The target is a PIN domain-containing protein from Bifidobacteriaceae.

Target sequence: MLSVFLDANVIYSITLTDVLLTLAEHDLFLPLWSPNVLQEAQEAASRTLPDAAQQAFRKRLIMMDQAFPESSIHVEESEWSQFDLPDPDDRHVLAAAAQGKADALATRNIKDFPQKLLDSFSIQVITPDDLLCVLLRRNPEATASAIRELIDSRHRPPINIPDFAKRLERSGATQFAAAIAHIRQPLGNHSYFDQ

Starting nanobody, numbered sequentially along the chain: EVQLVESGGGLVQPGGSLRLSCAASGFIIDLRIMSWVRQAPGKGLEWIGRIYPSGSTYYNPSLESLVTISRDNSKNTLYLQMNSLRAEDTATYYCARNKNTGGSTSDFDFDYWGQGTTVTVSS

Structure prediction before any mutation:
């Protein structure tokens, strides 16, 4: 099972995280994060959202930790001081991903994590869009079923596949949005001859 | 440590088919943009094609009908299927990992190369 550390800028996106955690609930990958990236996402929300929405976002992060208790990787500050990243404020992300033995680090800002450095930890830097496409290609029917389940669970308000794909596109998941626009739901009893 | 090892080259008759392999270690191959390139004796590099993490493939238009790039995730291996081989397909074939981890990339922007496998097409 692919293990993926989620950077704060992925966790901040409600749409990307809803999809990723739905796929994780279906055992399609193992999500990883740290208290530090959750705090970073909360701080970003504090800069951009009204107080009520900030409170809702904090509740959401708590619910994520409760739903995935083994996904939280704790690192001490002394563990990342040795890393030579372009931005010292990103060191905790690499430290947690490395300690969790993540296969990949999902981030919207791939330039913040030089791949040559992450190669020494066997960690692949990947965009959320490419990650979602990989998960879809690895398990097409299971991924499509999970996405349909997510969409069908939306009641306030309901959303259809085209509108959900537009939300994904706005979140930067352009390739995945195009791919899910063609999701077919299994009929249970498929007949090749129903032309 | 990142390593790419090509294999499957050799002597083949014109009109024949051959599948080359590229075993990757130190990274997960289907999380990267991967490319095949070749170099005929005395010539420059010629880009063959690339495969994206999504599975989308892009080929040199002059080779598109003759080649197919694929992967086997369970073996962490990249493949190049070549059909209808001609004498001008005689070359050393390399797999390479593109520097870019997503999005647009140039045809030759690589951070790791294999040592190559030689294909000779001769009657």
């Amino acid at each position: 099972m692919l293990s993926v550390f989620l950077d704060a800028n992925v966790i901040y996106s409600i749409t990307l995280t809803d999809v990723l955690l739905t796929l994780a609930e279906h055992d399609l990958f193992l999500p990883l994060w740290s208290p530090n990236v959750l705090q970073e996402a909360q701080e970003a929300a504090s800069r951009t959202l009204p107080d009520a929405a900030q409170q809702a976002f904090r509740k959401r992060l708590i619910m994520m930790d409760q739903a995935f208790p083994e996904s939280s990787i704790h690192v001490e500050e002394s563990e990342w001081s040795q890393f030579d990243l372009p931005d010292p404020d990103d060191r905790h992300v690499l430290a947690a991903a490395a300690q969790g033995k993540a296969d990949a680090l999902a981030t919207r800002n791939i330039k913040d994590f030089p791949q040559k450095l992450l190669d020494s930890f066997s960690i692949q830097v990947i965009t959320p869009d490419d990650l979602l496409c990989v998960l879809l290609r690895r398990n097409p029917e299971a991924t499509a079923s999970a996405i349909r389940e997510l969409i069908d669970s939306r009641h306030r308000p309901p959303i259809n596949i085209p509108d959900f794909a537009k939300r994904l596109e706005r979140s930067g998941a352009t390739q995945f949005a195009a791919a899910i626009a063609h999701i077919r739901q299994p009929l249970g009893n498929h007949s090749y001859f129903d032309q | 440590e990142v390593q790419l090892v090509e294999s499957g080259g050799g002597l083949v008759q014109p009109g024949g088919s051959l599948r080359l392999s590229c075993a990757a270690s130190g990274f997960i191959i289907d999380l990267r943009i991967m490319s095949w390139v070749r170099q005929a004796p005395g010539k420059g590099l010629e880009w063959i094609g690339r495969i994206y993490p999504s599975g989308s493939t892009y080929y040199n238009p002059s080779l598109e009908s003759l080649v197919t790039i694929s992967r086997d995730n369970s073996k962490n291996t990249l493949y190049l299927q070549m059909n209808s081989l001609r004498a001008e397909d005689t070359a050393t074939y390399y797999c390479a990992r593109n520097k870019n981890t997503g999005g647009s990339t140039s045809d030759f922007d690589f951070d790791y190369w294999g040592q190559g496998t030689t294909v000779t097409v001769s009657s």

Nothing here is measured in the lab: every structure and outcome is a computed prediction.

Round 1 changes the binder's Leu31 to Asn in CDR1 and Ser54 to Trp in CDR2. Predicted binding is far worse than for the starting design, which remains the running best. Leu31 lies against the target's Leu2, Gln124, Ile126 and Val134, and Ser54 against its Cys133. The variant cannot be placed reliably. A polar amide on a greasy patch could be responsible, as could an indole in a serine's space.

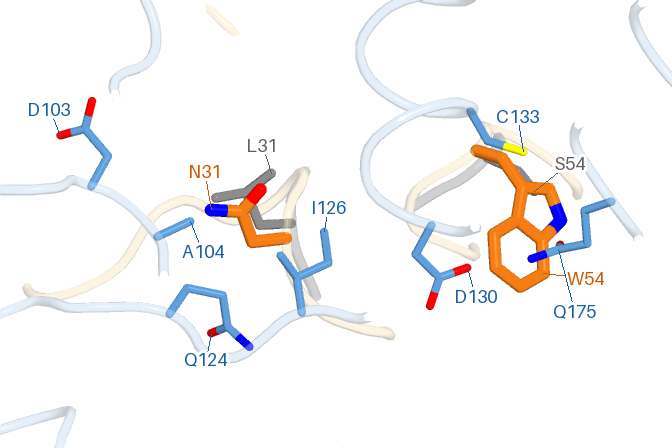
Leu31 to Asn and Ser54 to Trp laid onto the earlier pose, with old side chains gray, new ones orange, and target residues including Gln124, Ile126 and Cys133 blue. Only one of the repeated predictions is pictured each time, with dashes for its possible hydrogen bonds; the description keeps to bonds found in a majority of the models.

Round 2 changes Asp30 to Tyr in CDR1, and binding is expected to fall. The aspartate forms a salt bridge with the target's Arg138. Tyrosine hydrogen-bonds to that arginine and rests against it and neighbouring Val134, but the charge pairing is gone, and binder Leu31 comes off target Ile126. The new packing apparently cannot cover those losses.

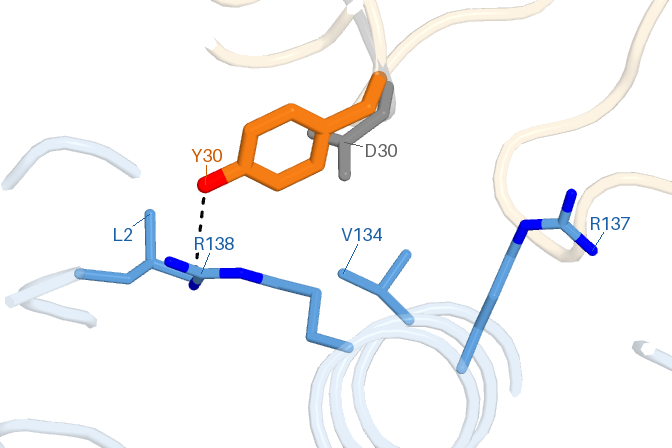
Asp30 to Tyr, with the target's Leu2, Val134, Arg137 and Arg138.

Round 3 tries Ser54 to Tyr alone, and predicted binding is weaker than the running best's. The serine touches target Cys133, whereas the variant's placement is too uncertain to read contacts from. I suspect a ring is hard to accommodate here.

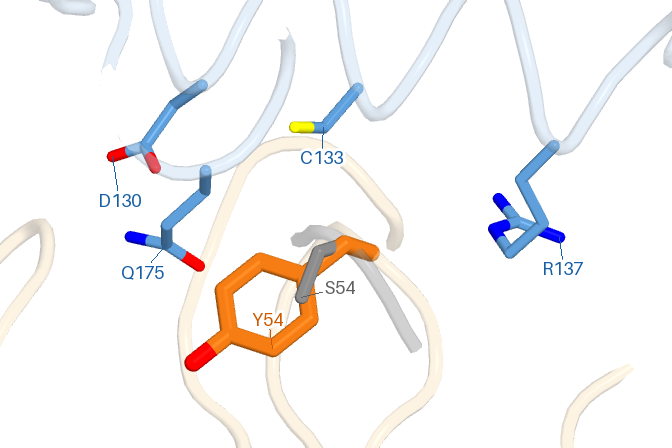
Ser54 to Tyr, with the target's Asp130, Cys133, Arg137 and Gln175.

In round 4, Gly55 to Glu in CDR2 is predicted to make the nanobody bind worse. Glycine only grazes the target's Arg137, while glutamate lies along it and forms a salt bridge, so the contacts don't explain the result. Perhaps the loop needs glycine's backbone freedom.

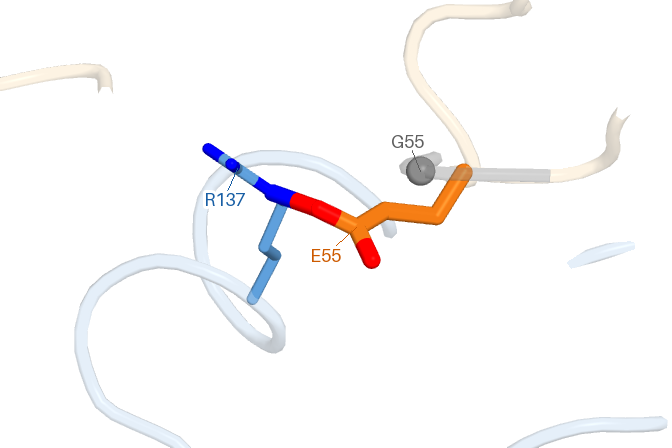
Gly55 to Glu, with the target's Arg137.

Round 5 pairs Ser54 to Thr with Arg97 to His in CDR3, and computed affinity is reduced. Threonine keeps the contact with target Cys133, but histidine gives up the salt bridge to target Asp119 and merely brushes nearby Gln115. The binder's Asn100, Asp111 and Tyr112 gain packing without making up the difference. The lost bridge is my suspect, though the two changes are not separated.

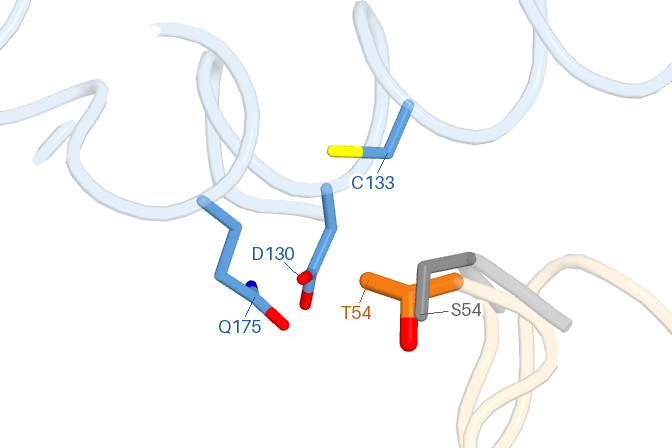
Ser54 to Thr, with the target's Asp130, Cys133 and Gln175.

Round 6 combines Asp30 to Val with Ser54 to Tyr. Modelled binding is far worse than that of the running best, and no trustworthy pose emerges. The tyrosine was already costly alone, and removing the acid that pairs with target Arg138 probably adds to the damage.

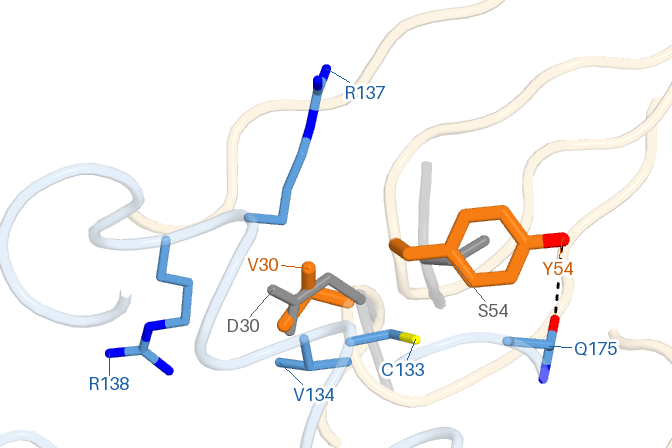
Asp30 to Val and Ser54 to Tyr, with the target's Cys133, Val134, Arg137, Arg138 and Gln175.

Round 7 changes Thr105 to Val in CDR3, and binding is expected to rise. Neither residue has a lasting contact with the target, but the binder's Asn100 gains a hydrogen bond to the backbone of target Val125. Swapping a hydroxyl for a methyl may therefore act indirectly, through the way the loop sits. Val105 is carried forward in the new running best.

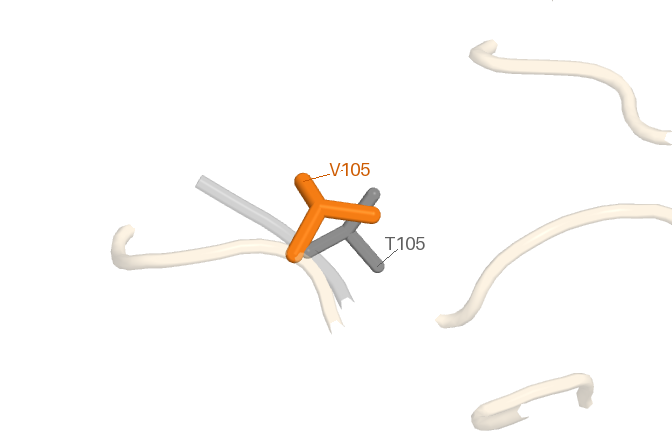
Thr105 to Val, with no target residue near enough to draw.

Round 8 changes Ile28 to Thr in CDR1 and Tyr52 to Asp in CDR2. Against the running best, the pair is predicted to be weaker. Isoleucine leans on the target's Asp103, while the smaller threonine just skims its Arg138. Binder position 52 makes no consistent contact either way. The lost packing may matter, but either change could be at fault.

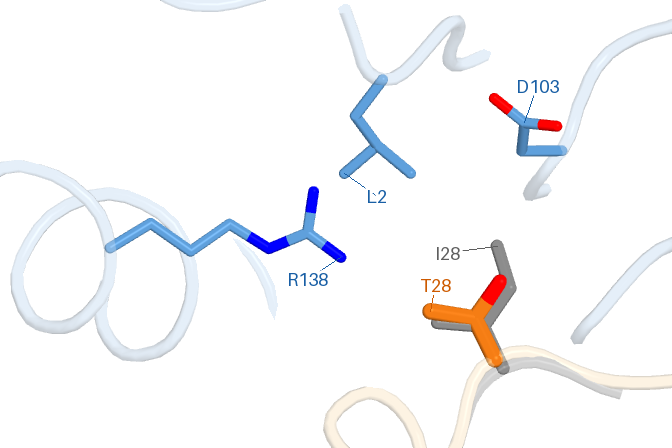
Ile28 to Thr, with the target's Leu2, Asp103 and Arg138.

Round 9 takes Tyr52 to Asp alone, which is predicted to make the nanobody bind worse. Again neither side chain settles on the target. Elsewhere, binder Arg32 gains a hydrogen bond to target Gln115, and binder Asn100 loses its bond to target Val125. The tyrosine may help support the binding loops, and its loss could account for the previous round too.

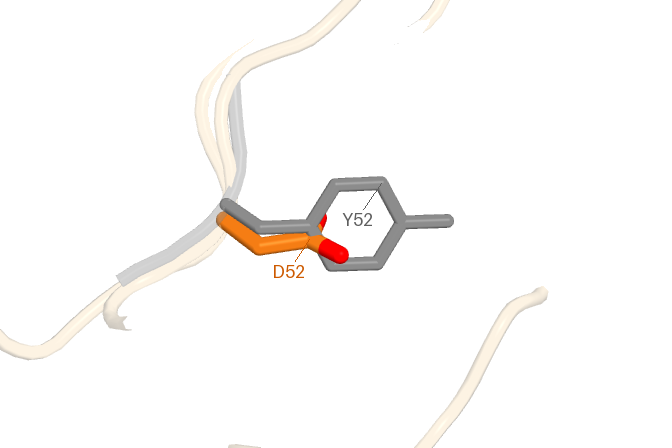
Tyr52 to Asp, with no target residue near enough to draw.

Round 10 changes Asp30 to Glu and Arg32 to Gln, both in CDR1, and computed affinity improves. Aspartate pairs only with target Arg138, whereas glutamate, one methylene longer, bridges to both Arg137 and Arg138 and lies on Val134. Arg32 touches and hydrogen-bonds to target Gln124; glutamine keeps a bond there and adds a bond and packing with target Gln115.

Further off, binder Ser54 gains a hydrogen bond to target Gln175, and binder Asp111 and Tyr112 settle against target Lys116, although Asn100's bond to target Val125 goes. The double salt bridge is an attractive explanation, but neither change is isolated. Both join Val105 in the running best.

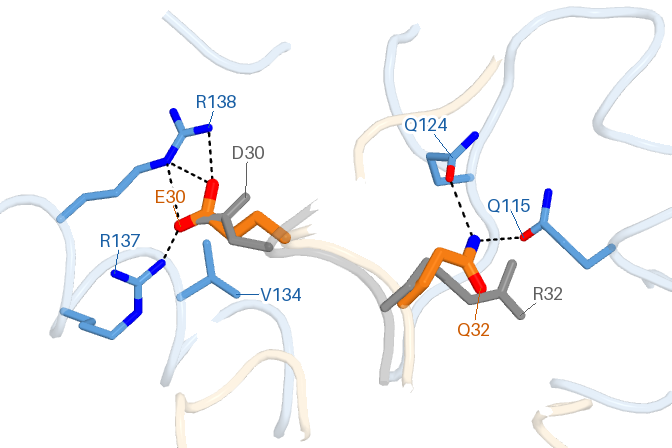
Asp30 to Glu and Arg32 to Gln, with the target's Gln115, Gln124, Val134, Arg137 and Arg138.

Round 11 changes Ile28 to Tyr and Ser54 to Tyr, and predicted binding is far worse than the running best's. Tyr28 keeps the backbone hydrogen bond to target Gln124 and adds packing there and on target Asp103. Tyr54 presses against the target's Cys133 and Gln175 without serine's hydrogen bond. Binder Gln32 also loses its packing on target Gln115 and its bond to Gln124. The added bulk seems to cost polar contacts, in keeping with the earlier results for Tyr54.

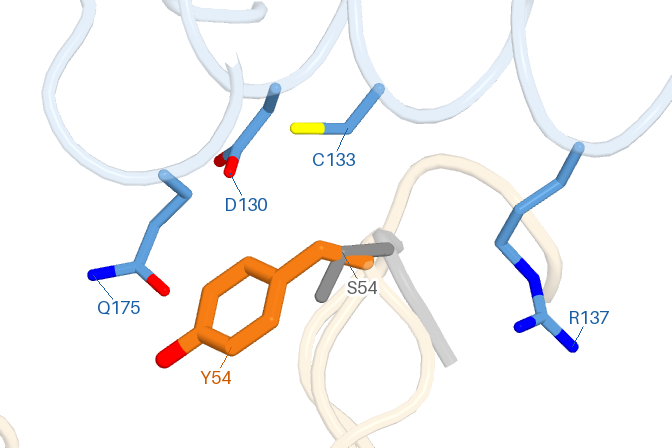
Ser54 to Tyr, beside the target's Asp130, Cys133, Arg137 and Gln175.

For round 12, Thr101 to Trp in CDR3, binding is expected to fall. Both side chains make only glancing contact with the target's Ile110 and Lys111. The indole gains nothing, but the contacts don't show why it hurts.

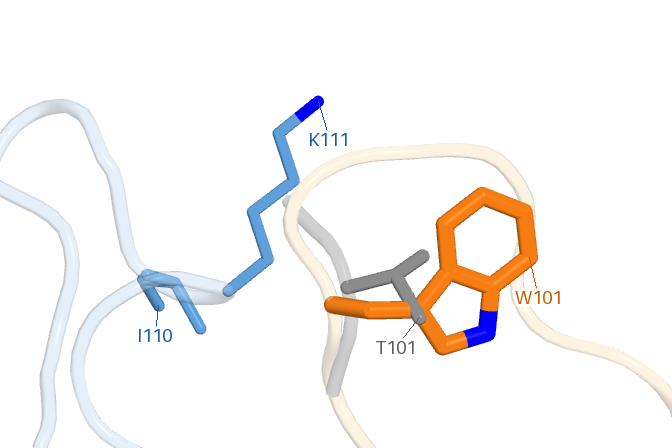
Thr101 to Trp, with the target's Ile110 and Lys111.

Round 13, Ser56 to Tyr in CDR2, is predicted to be roughly equivalent to the running best and is not kept. Serine scarcely reaches target Gln175 and tyrosine finds no stable partner, which suggests a peripheral position with room to spare.

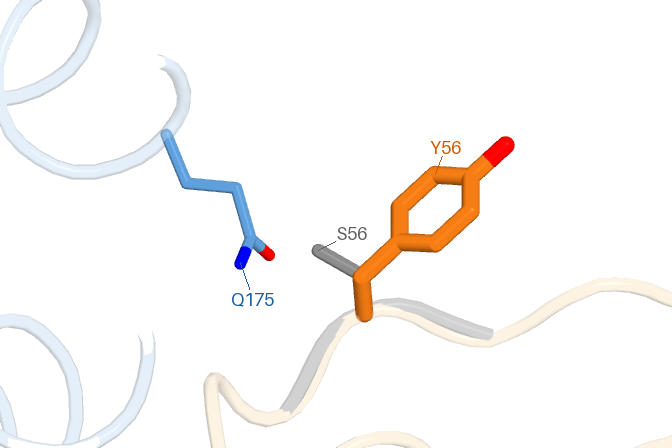
Ser56 to Tyr, with the target's Gln175.

In round 14, Glu30 to Trp is predicted to make the nanobody bind far worse. Tryptophan covers the target's Leu2, Val134 and Arg138 but forfeits the salt bridges. Binder Leu31 loses target Ile126, just as it did with tyrosine at position 30. An aromatic here seems both to waste the target's positive charge and to disturb the adjacent leucine.

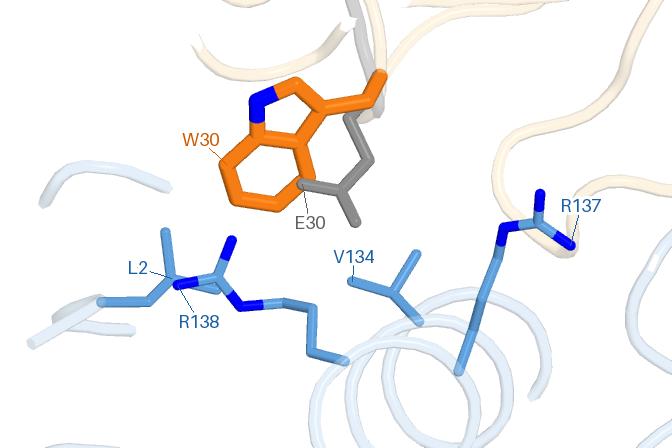
Glu30 to Trp, with the target's Leu2, Val134, Arg137 and Arg138.

Round 15 changes Leu31 to Arg, and computed affinity is greatly reduced. Leucine nestles among the target's Leu2, Gln124, Ile126 and Val134, while the arginine variant finds no dependable pose. This largely nonpolar patch probably cannot bury a charge, and a dislike of polar groups would also fit the asparagine in round 1.

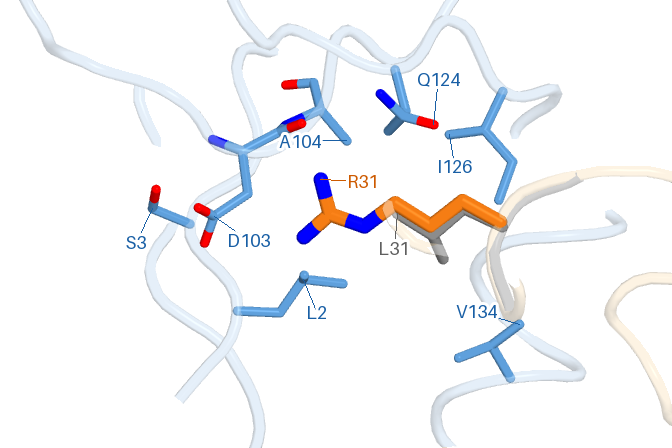
Leu31 to Arg laid onto the earlier pose, with target residues including Leu2, Gln124, Ile126 and Val134.

After round 16, Phe108 to Leu in CDR3, modelled binding is about on par with the running best. Neither residue holds a contact with the target, so the ring appears dispensable for binding. The change is not carried forward.

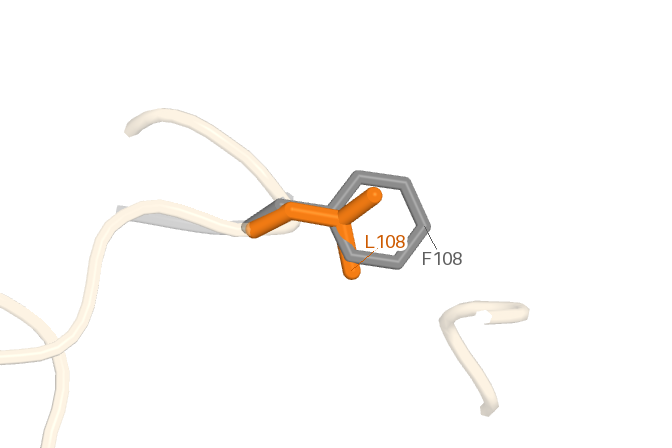
Phe108 to Leu, with no target residue near enough to draw.

For round 17, Gln32 to His, binding is expected to hold about level. Histidine still lies against target Gln115 and hydrogen-bonds to target Gln124, losing only the bond to Gln115. The imidazole seems an adequate stand-in for the amide, though the running best keeps glutamine.

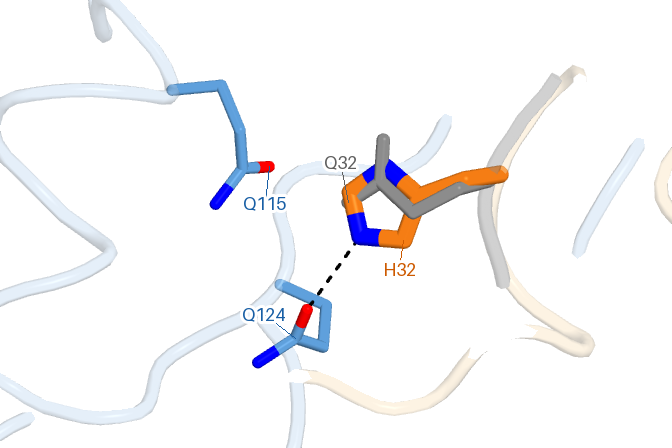
Gln32 to His, with the target's Gln115 and Gln124.

Round 18 changes Arg97 to Tyr, and predicted binding is far weaker than the running best's. The salt bridge to target Asp119 gives way to packing on target Gln115, and binder Gln32 loses its hold on the target's Gln115 and Gln124. Binder Phe27 and Tyr112 gain contacts that evidently do not compensate. As with histidine in round 5, losing the charge pair is a likely cause, and here the ring may also displace Gln32.

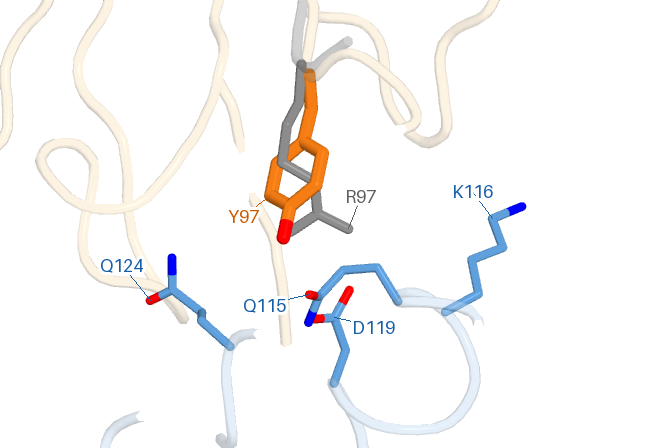
Arg97 to Tyr, with the target's Gln115, Lys116, Asp119 and Gln124.

The best design overall is the one from round 10, carrying Asp30 to Glu, Arg32 to Gln and Thr105 to Val. It is predicted to bind far better than the start, with a confidently modelled interface.

Final sequence: EVQLVESGGGLVQPGGSLRLSCAASGFIIELQIMSWVRQAPGKGLEWIGRIYPSGSTYYNPSLESLVTISRDNSKNTLYLQMNSLRAEDTATYYCARNKNTGGSVSDFDFDYWGQGTTVTVSS

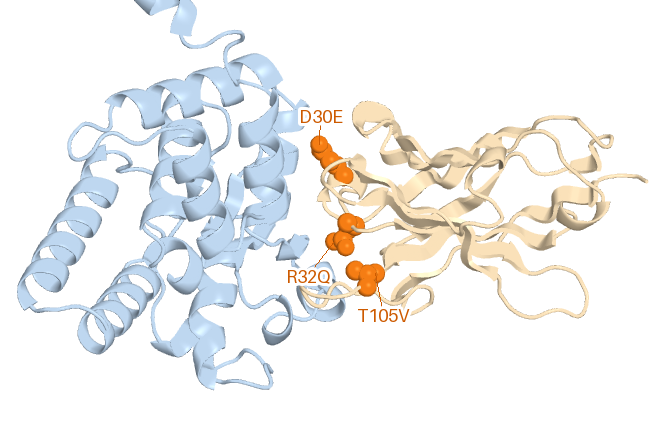
The whole final complex, with the target pale blue, the binder pale orange and the side chains that differ from the start as orange spheres.

Against this target, the predictions favor a hydrophobic anchor supported by matched charges. Binder Leu31 sits on the target's Leu2, Ile126 and Val134, an acid at binder position 30 meets its Arg138 (and Arg137 too, with glutamate), and binder Arg97 pairs with its Asp119. Binder position 32 suits glutamine or histidine, facing the target's Gln115 and Gln124, and position 54 suits a small serine beside its Cys133 and Gln175. The binder's Tyr52, Gly55 and Val105 are also favored, possibly for their effect on loop shape.

The predictions argue against aromatics at binder positions 30, 54, 97 and 101, a charge like arginine's at 31, and acids at 52 or 55. They consistently prefer keeping the salt bridges at 30 and 97 to trading them for more packing.